# Mutating a nanobody against a DUF5678 protein

A tryptophan on a β-strand marks the site on this target, a DUF5678 domain-containing protein from Myxococcia. The site also takes in a short helix and neighbouring strands and loops. The binder is a 117-residue nanobody, with binding loops CDR1, CDR2 and CDR3 on a framework. All structures and binding outcomes here are computed, not measured.

Target: MSRAFGRGERVQWDVLRRHSDYQGLWVALNAVRYDSGIPLEGELVDVDEDLAVLCARIQSAEDTACAILFCEDKSSTARGAVRSG

Starting nanobody: EVQLVESGGGLVQTGGSLRLSCTASGSIVYTHFVGWYRQVPGTQYELVAGIYEGGRIRYEDSVKGRFTISRDNAKNTLYLQMNSLKPEDTGMYYCAGTDWRFYRFSWGQGTQVTVSS

Computed backbone of the complex, before any changes:
């Protein structure tokens, strides 16, 4: 499947997570820049529909500093996070 | 940051059993995935068994029927019961899973399992 962004390309998180090519996929980003704990941009390293498979690949490639993020519109997710306060 | 600590590895003869434990520091309310991986040095990591959000369990084909993954949420502990061990099960076993903050995939330091013939 051809996708909009290549490995090593810096992408804006808001653009990536909303892009139709990435809906429902897990992405690994390197060199992520955060603002108040919120990811803003990073270098695309890898993508997979299966989190366990993605993480095995990232660990095997020794890209251990990657952020792992799920691409979806937050308002459409049915499984929202439960947070302890 | 969640820290994962494995225990229960060791040396065992073919046909033996071991029970691995993985204890998470901090409170884990939800995870998207938590599981056990293994590696023989110089090879790629392989998923051994995992629990996805919603409770679906996946086993690598070569361990199916011999290994059982389970979780005790009250103790923040993941288990791997390994029965009918074979020399090819030898490797470093790692507990890994999503940080409940969704930005990290955390790995333990590993526990060695060695199965002698």
């Amino acid at each position: 499947m051809s996708r909009a962004f290549g490995r090593g390309e810096r992408v804006q998180w808001d653009v990536l997570r909303r892009h139709s090519d990435y809906q429902g996929l897990w992405v690994a980003l390197n060199a992520v820049r955060y603002d108040s704990g919120i990811p803003l941009e990073g270098e695309l390293v890898d993508v997979d529909e299966d989190l366990a498979v993605l993480c095995a690949r990232i660990q095997s490639a020794e890209d251990t500093a990657c952020a792992i993020l799920f691409c979806e519109d937050k308002s459409s997710t049915a499984r929202g996070a439960v947070r302890s306060g | 940051e969640v820290q994962l600590v494995e225990s229960g590895g060791g040396l065992v003869q073919t046909g033996g059993s071991l029970r691995l434990s993985c204890t998470a520091s901090g409170s884990i309310v939800y995870t998207h995935f938590v599981g056990w991986y293994r590696q023989v040095p110089g090879t790629q990591y392989e998923l051994v068994a995992g629990i996805y959000e919603g409770g679906r369990i996946r086993y690598e084909d070569s361990v199916k029927g011999r290994f059982t993954i389970s979780r005790d949420n009250a103790k923040n502990t993941l288990y791997l019961q390994m029965n009918s061990l074979k020399p090819e099960d030898t490797g470093m076993y790692y507990c890994a899973g999503t940080d409940w903050r969704f930005y990290r995939f955390s790995w333990g330091q590993g526990t060695q399992v060695t199965v002698s013939s």

Numbering runs sequentially along each chain, not by an antibody scheme. Each round mutates the baseline, the best design so far.

## Ile28→Leu

The binder's Ile28, in CDR1, has no steady target contact. How does leucine affect binding?

Predicted binding is essentially unchanged. Leucine makes no steady contact either, so the baseline stays.

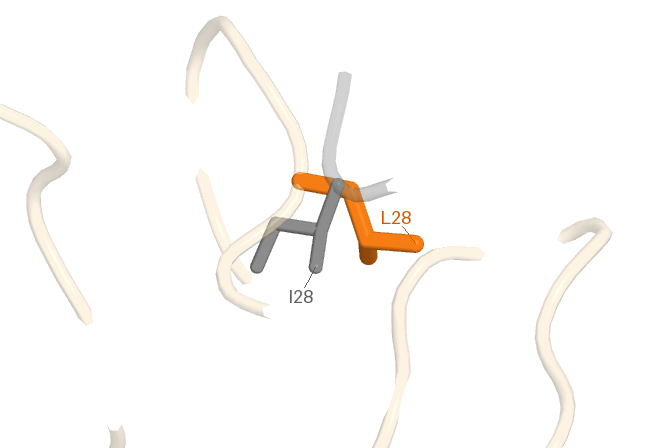
Ile28→Leu, with no target residue near enough to draw; close-ups show old side chains in gray, new ones in orange and target residues in blue. Only one of the repeated predictions is pictured each time, with dashes for its possible hydrogen bonds; a bond that most other predictions lack is treated as absent in the text.

## His32→Arg

His32, in CDR1, lies against the target's Trp26 and Arg79. Is binding diminished with arginine?

No, it is predicted to be about the same, and the baseline stays. Arginine loses Arg79 but keeps Trp26, suggesting that the Arg79 contact is dispensable here.

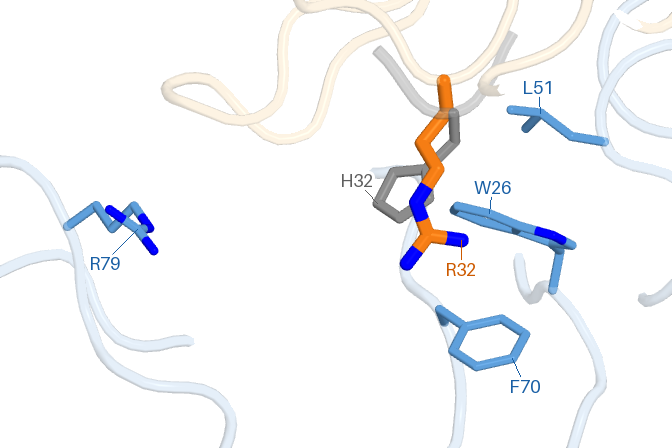
His32→Arg with the target's Trp26, Leu51, Phe70 and Arg79.

## Tyr52→His

Tyr52, in CDR2, hydrogen-bonds to the target's Asp50 and packs against it and Ala52. What does histidine do to target engagement?

Engagement is predicted to weaken, so tyrosine stays. Histidine only grazes the target's Ala52, probably because it is too short to fill the space.

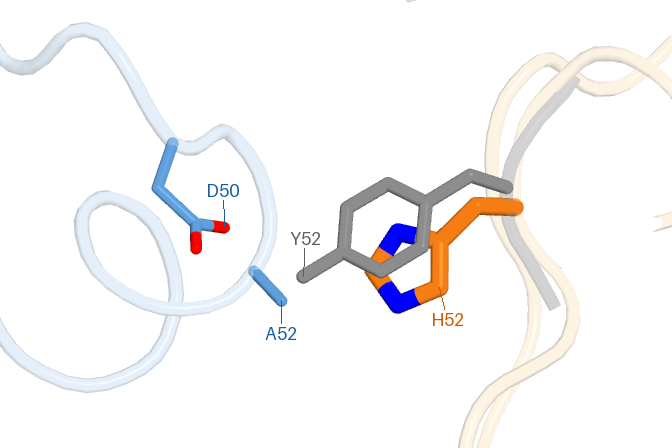
Tyr52→His with the target's Asp50 and Ala52.

## His32→Ile/Glu53→Asp/Arg58→Glu/Thr98→Val

His32 touches the target's Trp26 and Arg79, while CDR2's Glu53 has no steady partner. Arg58, also in CDR2, forms a salt bridge with the target's Asp50, and CDR3's Thr98 meets its Leu51. How does this combination fare?

Predicted binding improves, and all four mutations enter the baseline. Ile32 keeps the target's Trp26, Asp53 brushes its Arg83, and Val98 rests on its Ile68. The salt bridge goes, as does Tyr52's hydrogen bond, with that ring now against the target's Leu51. Better nonpolar packing may outweigh these losses, but no mutation can be credited alone.

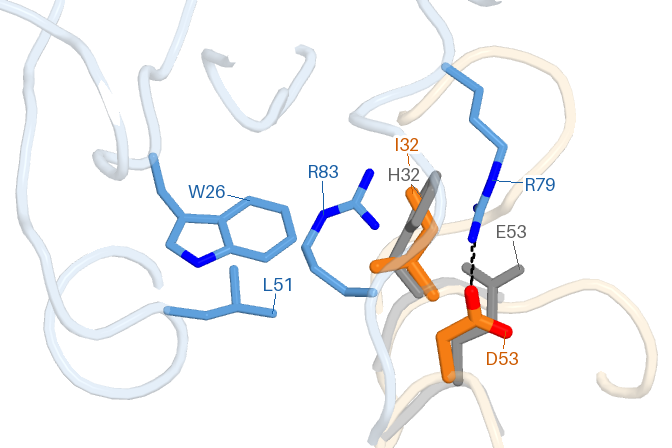
His32→Ile and Glu53→Asp with the target's Trp26, Leu51, Arg79 and Arg83.

## Val98→Pro

Val98 sits against the target's Ile68. Does proline diminish binding?

Yes, predicted binding falls sharply, and valine stays. The pose shifts, Pro98 meets the target's Ala81 instead, and Phe33 and Tyr52 leave its Leu51. Proline's constrained backbone may distort the base of CDR3.

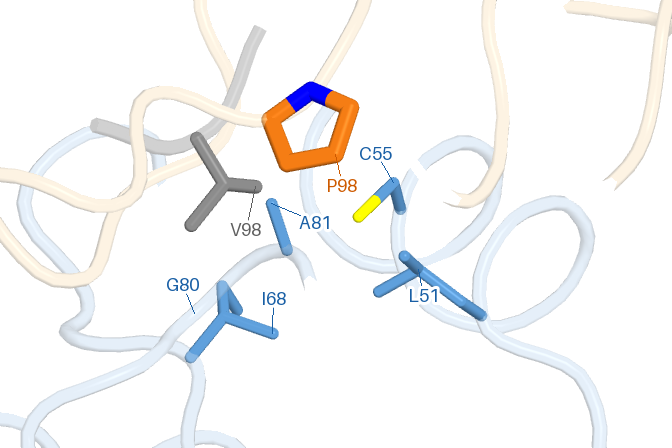
Val98→Pro with the target's Leu51, Cys55, Ile68 and Ala81.

## Tyr103→Arg

Tyr103, in CDR3, packs against the target's Pro39, Leu69, Ala78 and Arg79. It pairs backbone to backbone with Ile68 and hydrogen-bonds to Arg79's backbone. What follows for engagement with arginine?

Weaker engagement is predicted, so the baseline holds. Arginine keeps the pairing and bonds to the backbones of the target's Gly37 and Arg79, but packs only against Leu69. The ring's broad surface may be missed in this baseline.

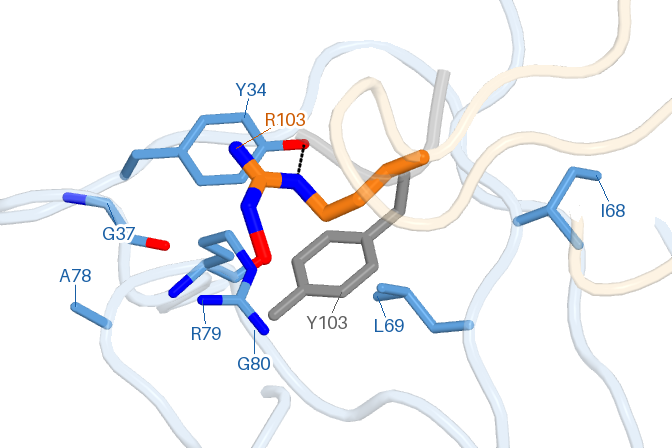
Tyr103→Arg with the target's Gly37, Ile68, Leu69 and Arg79.

## Asp53→Tyr

Asp53 just brushes the target's Arg83. What is the binding outcome with tyrosine?

Modelled binding is much the same, and aspartate stays. The ring finds no steady partner, so this position seems peripheral.

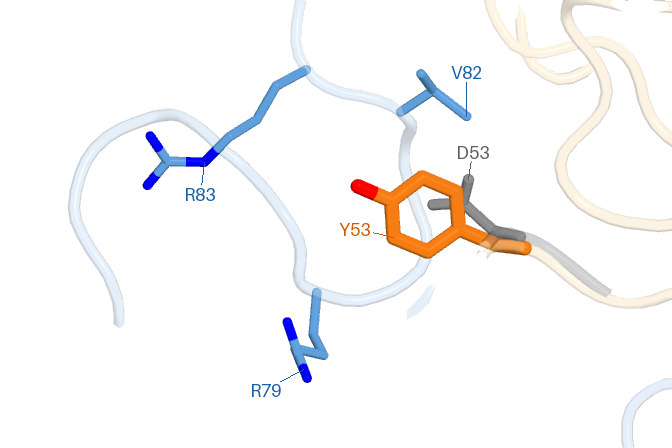
Asp53→Tyr with the target's Arg79, Val82 and Arg83.

## Tyr103→Glu

Tyr103 spans the target's Pro39, Leu69, Ala78 and Arg79. Is binding diminished with glutamate?

Yes, in the prediction, and tyrosine stays. Glutamate keeps the backbone pairing and hydrogen-bonds to the target's Tyr34, but again packs only against Leu69. With both charges faring worse, lost packing is a likelier cause than the sign of the charge.

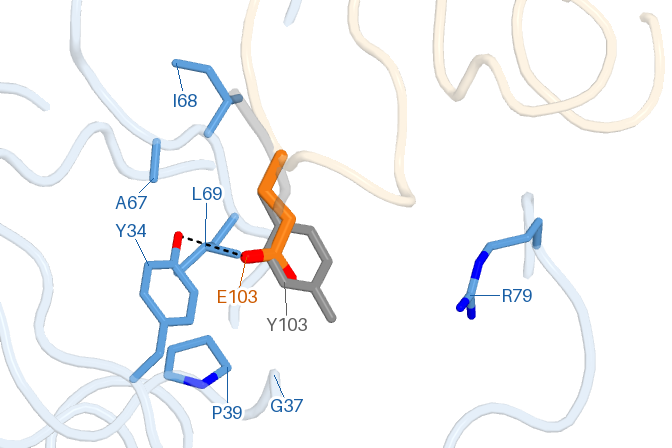
Tyr103→Glu with the target's Tyr34, Pro39, Ile68 and Leu69.

## Phe105→Leu

Phe105, in CDR3, contacts the target's Cys55, Ile58, Gln59 and Ile68, and pairs with Cys66's backbone. How does engagement respond to leucine?

It is predicted to strengthen, and Leu105 joins the baseline. Leucine retains only the target's Cys55 and Ile58, while Tyr103 gains its Ala67. A smaller hydrophobic group may fit more comfortably between helix and strand, though the contacts alone do not explain the gain.

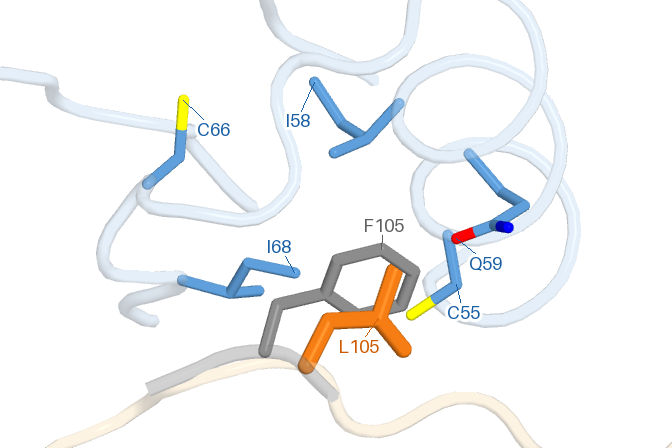
Phe105→Leu with the target's Cys55, Ile58, Gln59, Cys66 and Ile68.

## Phe33→Ile

Phe33, in CDR1, covers the target's Leu51 and Ala52. How does isoleucine affect binding?

Predicted binding is impaired, so phenylalanine stays. Isoleucine reaches only Leu51, and probably covers the helix less well than a flat ring.

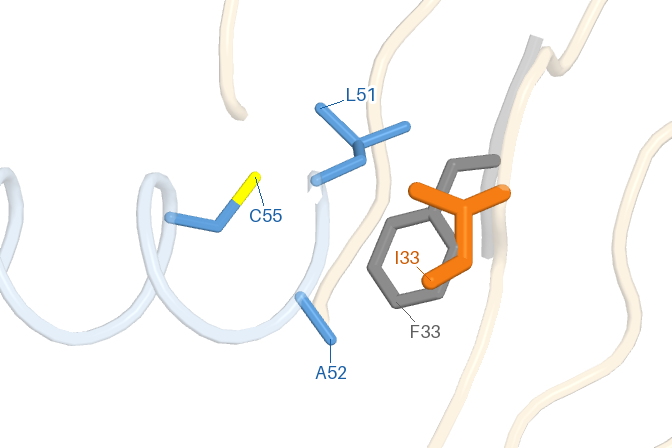
Phe33→Ile with the target's Leu51, Ala52 and Cys55.

## Phe102→Ile

Phe102, in CDR3, hydrogen-bonds through its backbone to the target's Tyr34. Does isoleucine diminish binding?

No, predicted binding holds roughly level, and the baseline stays. Isoleucine merely skims Tyr34, but the binder's Arg104 gains a bond to the backbone of the target's Thr64, perhaps compensating.

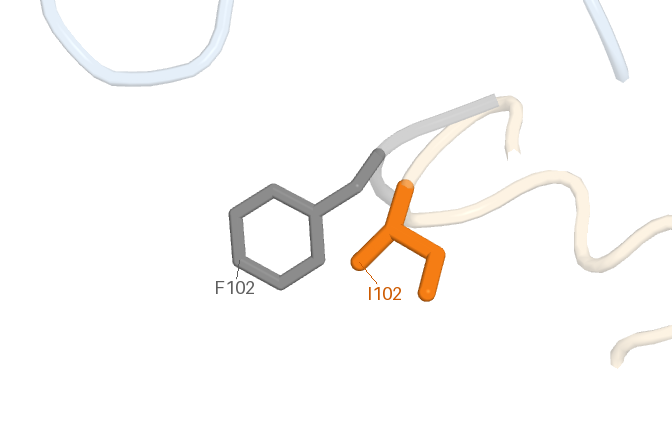
Phe102→Ile, with no target residue near enough to draw.

## Tyr103→Asp

Tyr103 now touches the target's Tyr34, Pro39, Ala67 and Leu69, and still pairs with Ile68. What does aspartate do to engagement?

Probably little: the prediction is about level, and tyrosine stays. Aspartate keeps the pairing, Ala67 and Leu69. Given the earlier glutamate result, the ring may matter less with Leu105 present, although the substitutions differ too.

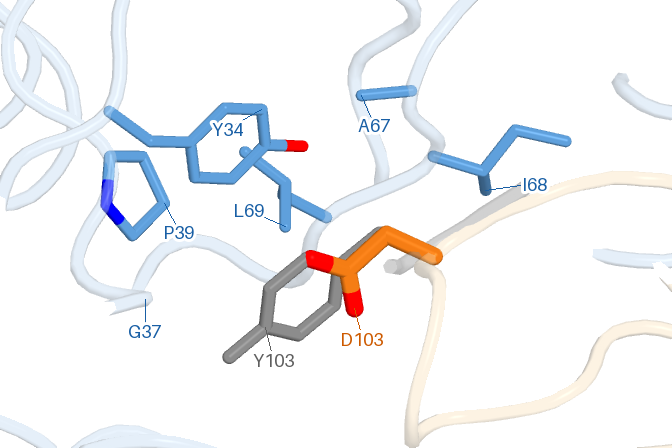
Tyr103→Asp with the target's Tyr34, Pro39, Ala67, Ile68 and Leu69.

## Tyr52→Met/Tyr103→Val/Arg104→Met/Leu105→Glu

Tyr52 meets the target's Leu51, and Tyr103 lies along its Ala67–Leu69 strand. Arg104 grazes the target's Ala65 and Cys66, while Leu105 contacts its Cys55 and Ile58. How does this set fare?

Predicted binding is severely impaired, and the baseline stands. No reliable pose emerges, so new contacts cannot be read. A charge at the hydrophobic position 105 is a plausible cause, but is not tested alone.

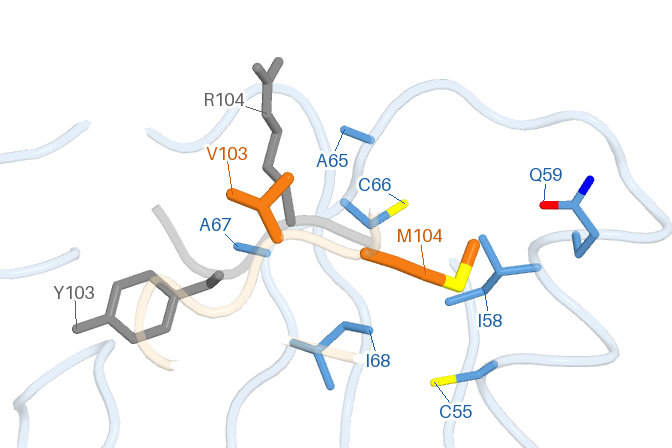
Tyr103→Val and Arg104→Met with the target's Ala65, Cys66, Ala67 and Ile68.

## Arg104→Thr

Arg104, in CDR3, lightly touches the target's Ala65 and Cys66. Is binding diminished with threonine?

No, it is computed to be about the same, and arginine stays. Threonine just reaches Cys66, suggesting that neither length nor charge matters much here.

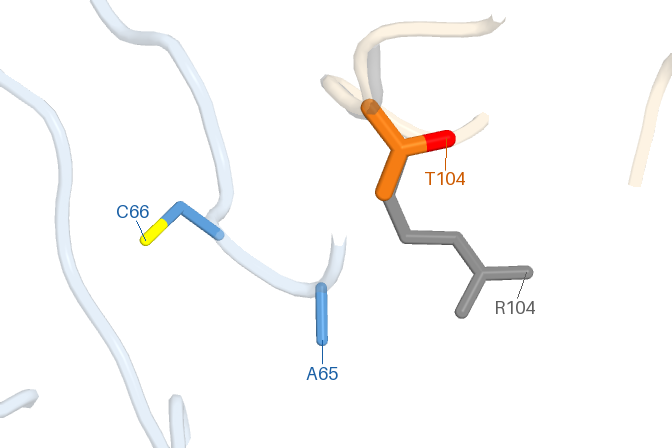
Arg104→Thr with the target's Ala65 and Cys66.

## Ile32→Arg/Tyr52→Arg/Val98→Phe/Tyr103→Lys

Ile32, Tyr52 and Val98 contact the target's Trp26, Leu51 and Ile68 respectively, and Tyr103 pairs with Ile68's backbone. What follows for engagement when all four change?

Far weaker engagement is predicted, and the baseline holds. Arg32 keeps the target's Trp26, Arg52 forms a salt bridge with its Asp50, and Phe98 touches its Trp26, Leu51 and Ile68. However, the pose shifts and Lys103 loses the backbone pairing. The bulky Phe98 may push CDR3 out of place, though blame cannot be assigned to one mutation.

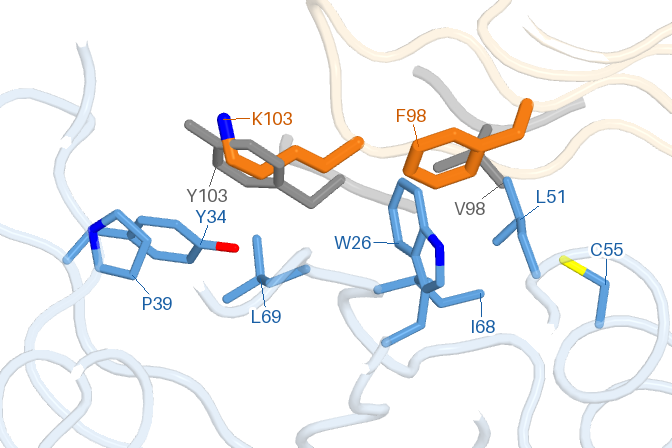
Tyr103→Lys and Val98→Phe with the target's Trp26, Leu51, Ile68 and Leu69.

## Tyr103→Gln

Tyr103 contacts the target's Tyr34, Pro39 and Ala67–Leu69 strand. What is the binding outcome with glutamine?

Predicted binding hardly changes, and tyrosine stays. Glutamine preserves the pairing with Ile68 and packing against Leu69, which seem sufficient in this baseline.

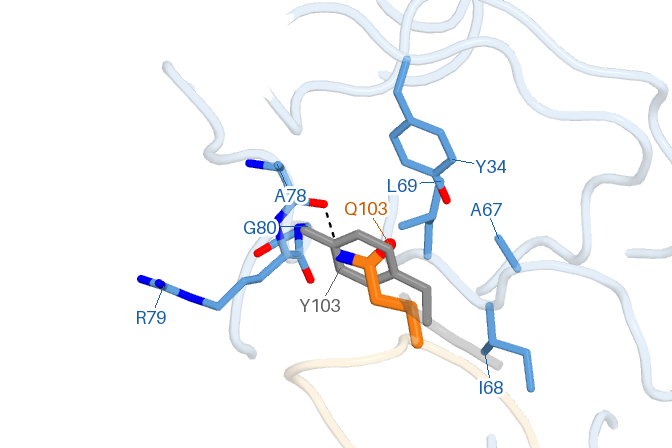
Tyr103→Gln with the target's Tyr34, Ala67, Ile68 and Leu69.

## Ile32→Leu/Phe33→Val/Tyr52→Arg/Leu105→Val

Ile32 touches the target's Trp26, Phe33 and Tyr52 share its Leu51, and Leu105 meets its Cys55 and Ile58. Do these mutations diminish binding?

Yes, predicted binding drops steeply, and the baseline stays. The pose is too uncertain to interpret. Removing both rings from the helix while shortening residue 105 may strip away too much nonpolar contact.

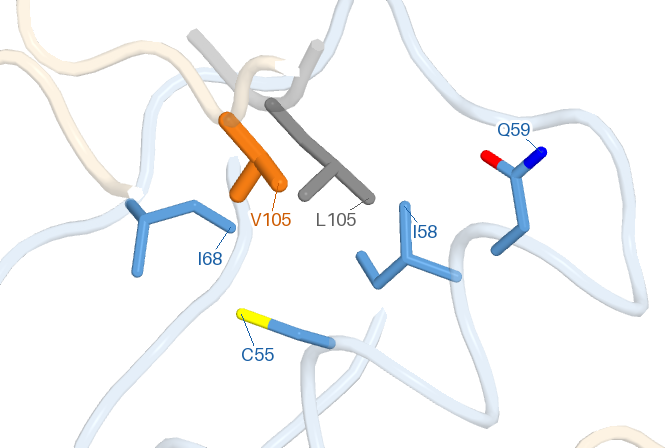
Leu105→Val with the target's Cys55, Ile58, Gln59 and Ile68.

## Tyr103→Lys

Tyr103 pairs with the target's Ile68 and packs against its Tyr34, Pro39, Ala67 and Leu69. How does engagement respond to lysine alone?

No real change is predicted, and tyrosine stays. Lysine keeps the pairing and Leu69, so it is unlikely by itself to explain the loss in the earlier combination.

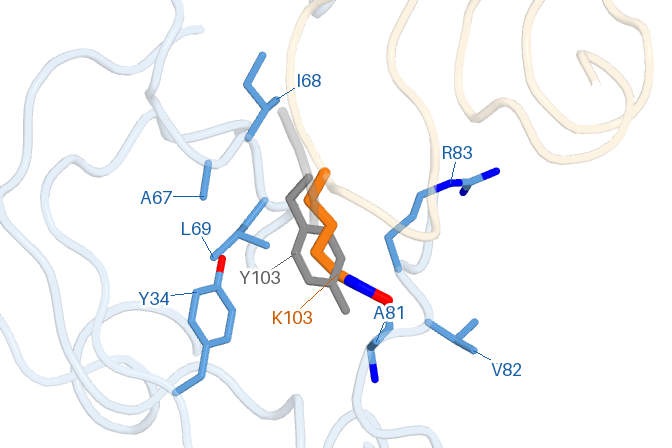
Tyr103→Lys with the target's Tyr34, Ala67, Ile68 and Leu69.

## Trp100→Gly

Trp100, in CDR3, has no steady target contact in this baseline. How does glycine affect binding?

Predicted binding improves, and Gly100 is carried forward. Glycine makes no steady contact itself, but Leu105 gains the target's Ile68 and a backbone pairing with Cys66, and Phe102 packs against its Tyr34. Less bulk and more backbone freedom may let the loop settle along the strand.

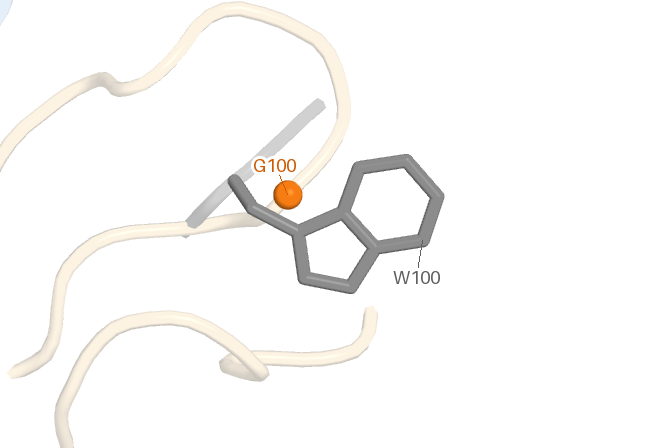
Trp100→Gly, with no target residue near enough to draw.

## What this target wants

The best design carries His32→Ile/Glu53→Asp/Arg58→Glu/Thr98→Val/Trp100→Gly/Phe105→Leu. It is predicted to bind far better than the start, with a confidently modelled interface.

Final nanobody: EVQLVESGGGLVQTGGSLRLSCTASGSIVYTIFVGWYRQVPGTQYELVAGIYDGGRIEYEDSVKGRFTISRDNAKNTLYLQMNSLKPEDTGMYYCAGVDGRFYRLSWGQGTQVTVSS

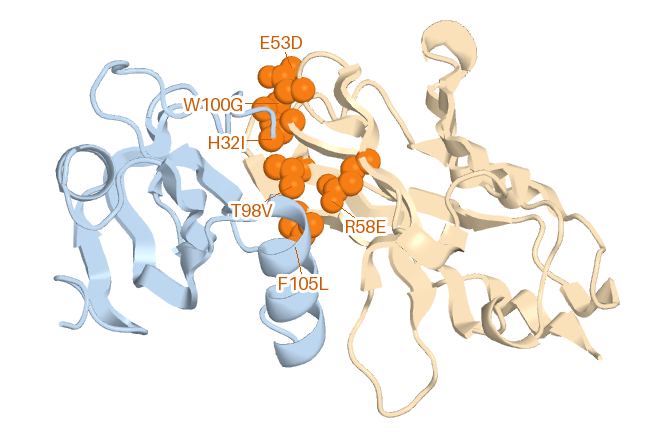
The final complex, with the target pale blue, the binder pale orange and side chains that differ from the start as orange spheres.

The predictions favor nonpolar cover for the target's helix and adjoining strands. That means aromatic Phe33 and Tyr52 over the target's Leu51, compact Val98 against its Ile68, and Leu105 beside its Cys55 and Ile58. Ile32 covers the target's Trp26, as can histidine or arginine. The framework's Tyr37, Tyr45, Leu47 and Trp107 also contact the helix, but are untested.

They also favor CDR3 backbone pairing, from binder positions 103 and 105 to the target's Ile68 and Cys66, with glycine at 100. Tyrosine is the safest choice at 103, although several polar residues are tolerated in the Leu105 baseline. Positions 28, 53, 102 and 104 accept the single substitutions tried. A salt bridge to the target's Asp50 appears unnecessary, since the best design even places Glu58 near that like charge.

The predictions argue against proline at 98, smaller replacements for the rings at 33 and 52, and changing several of these central positions at once.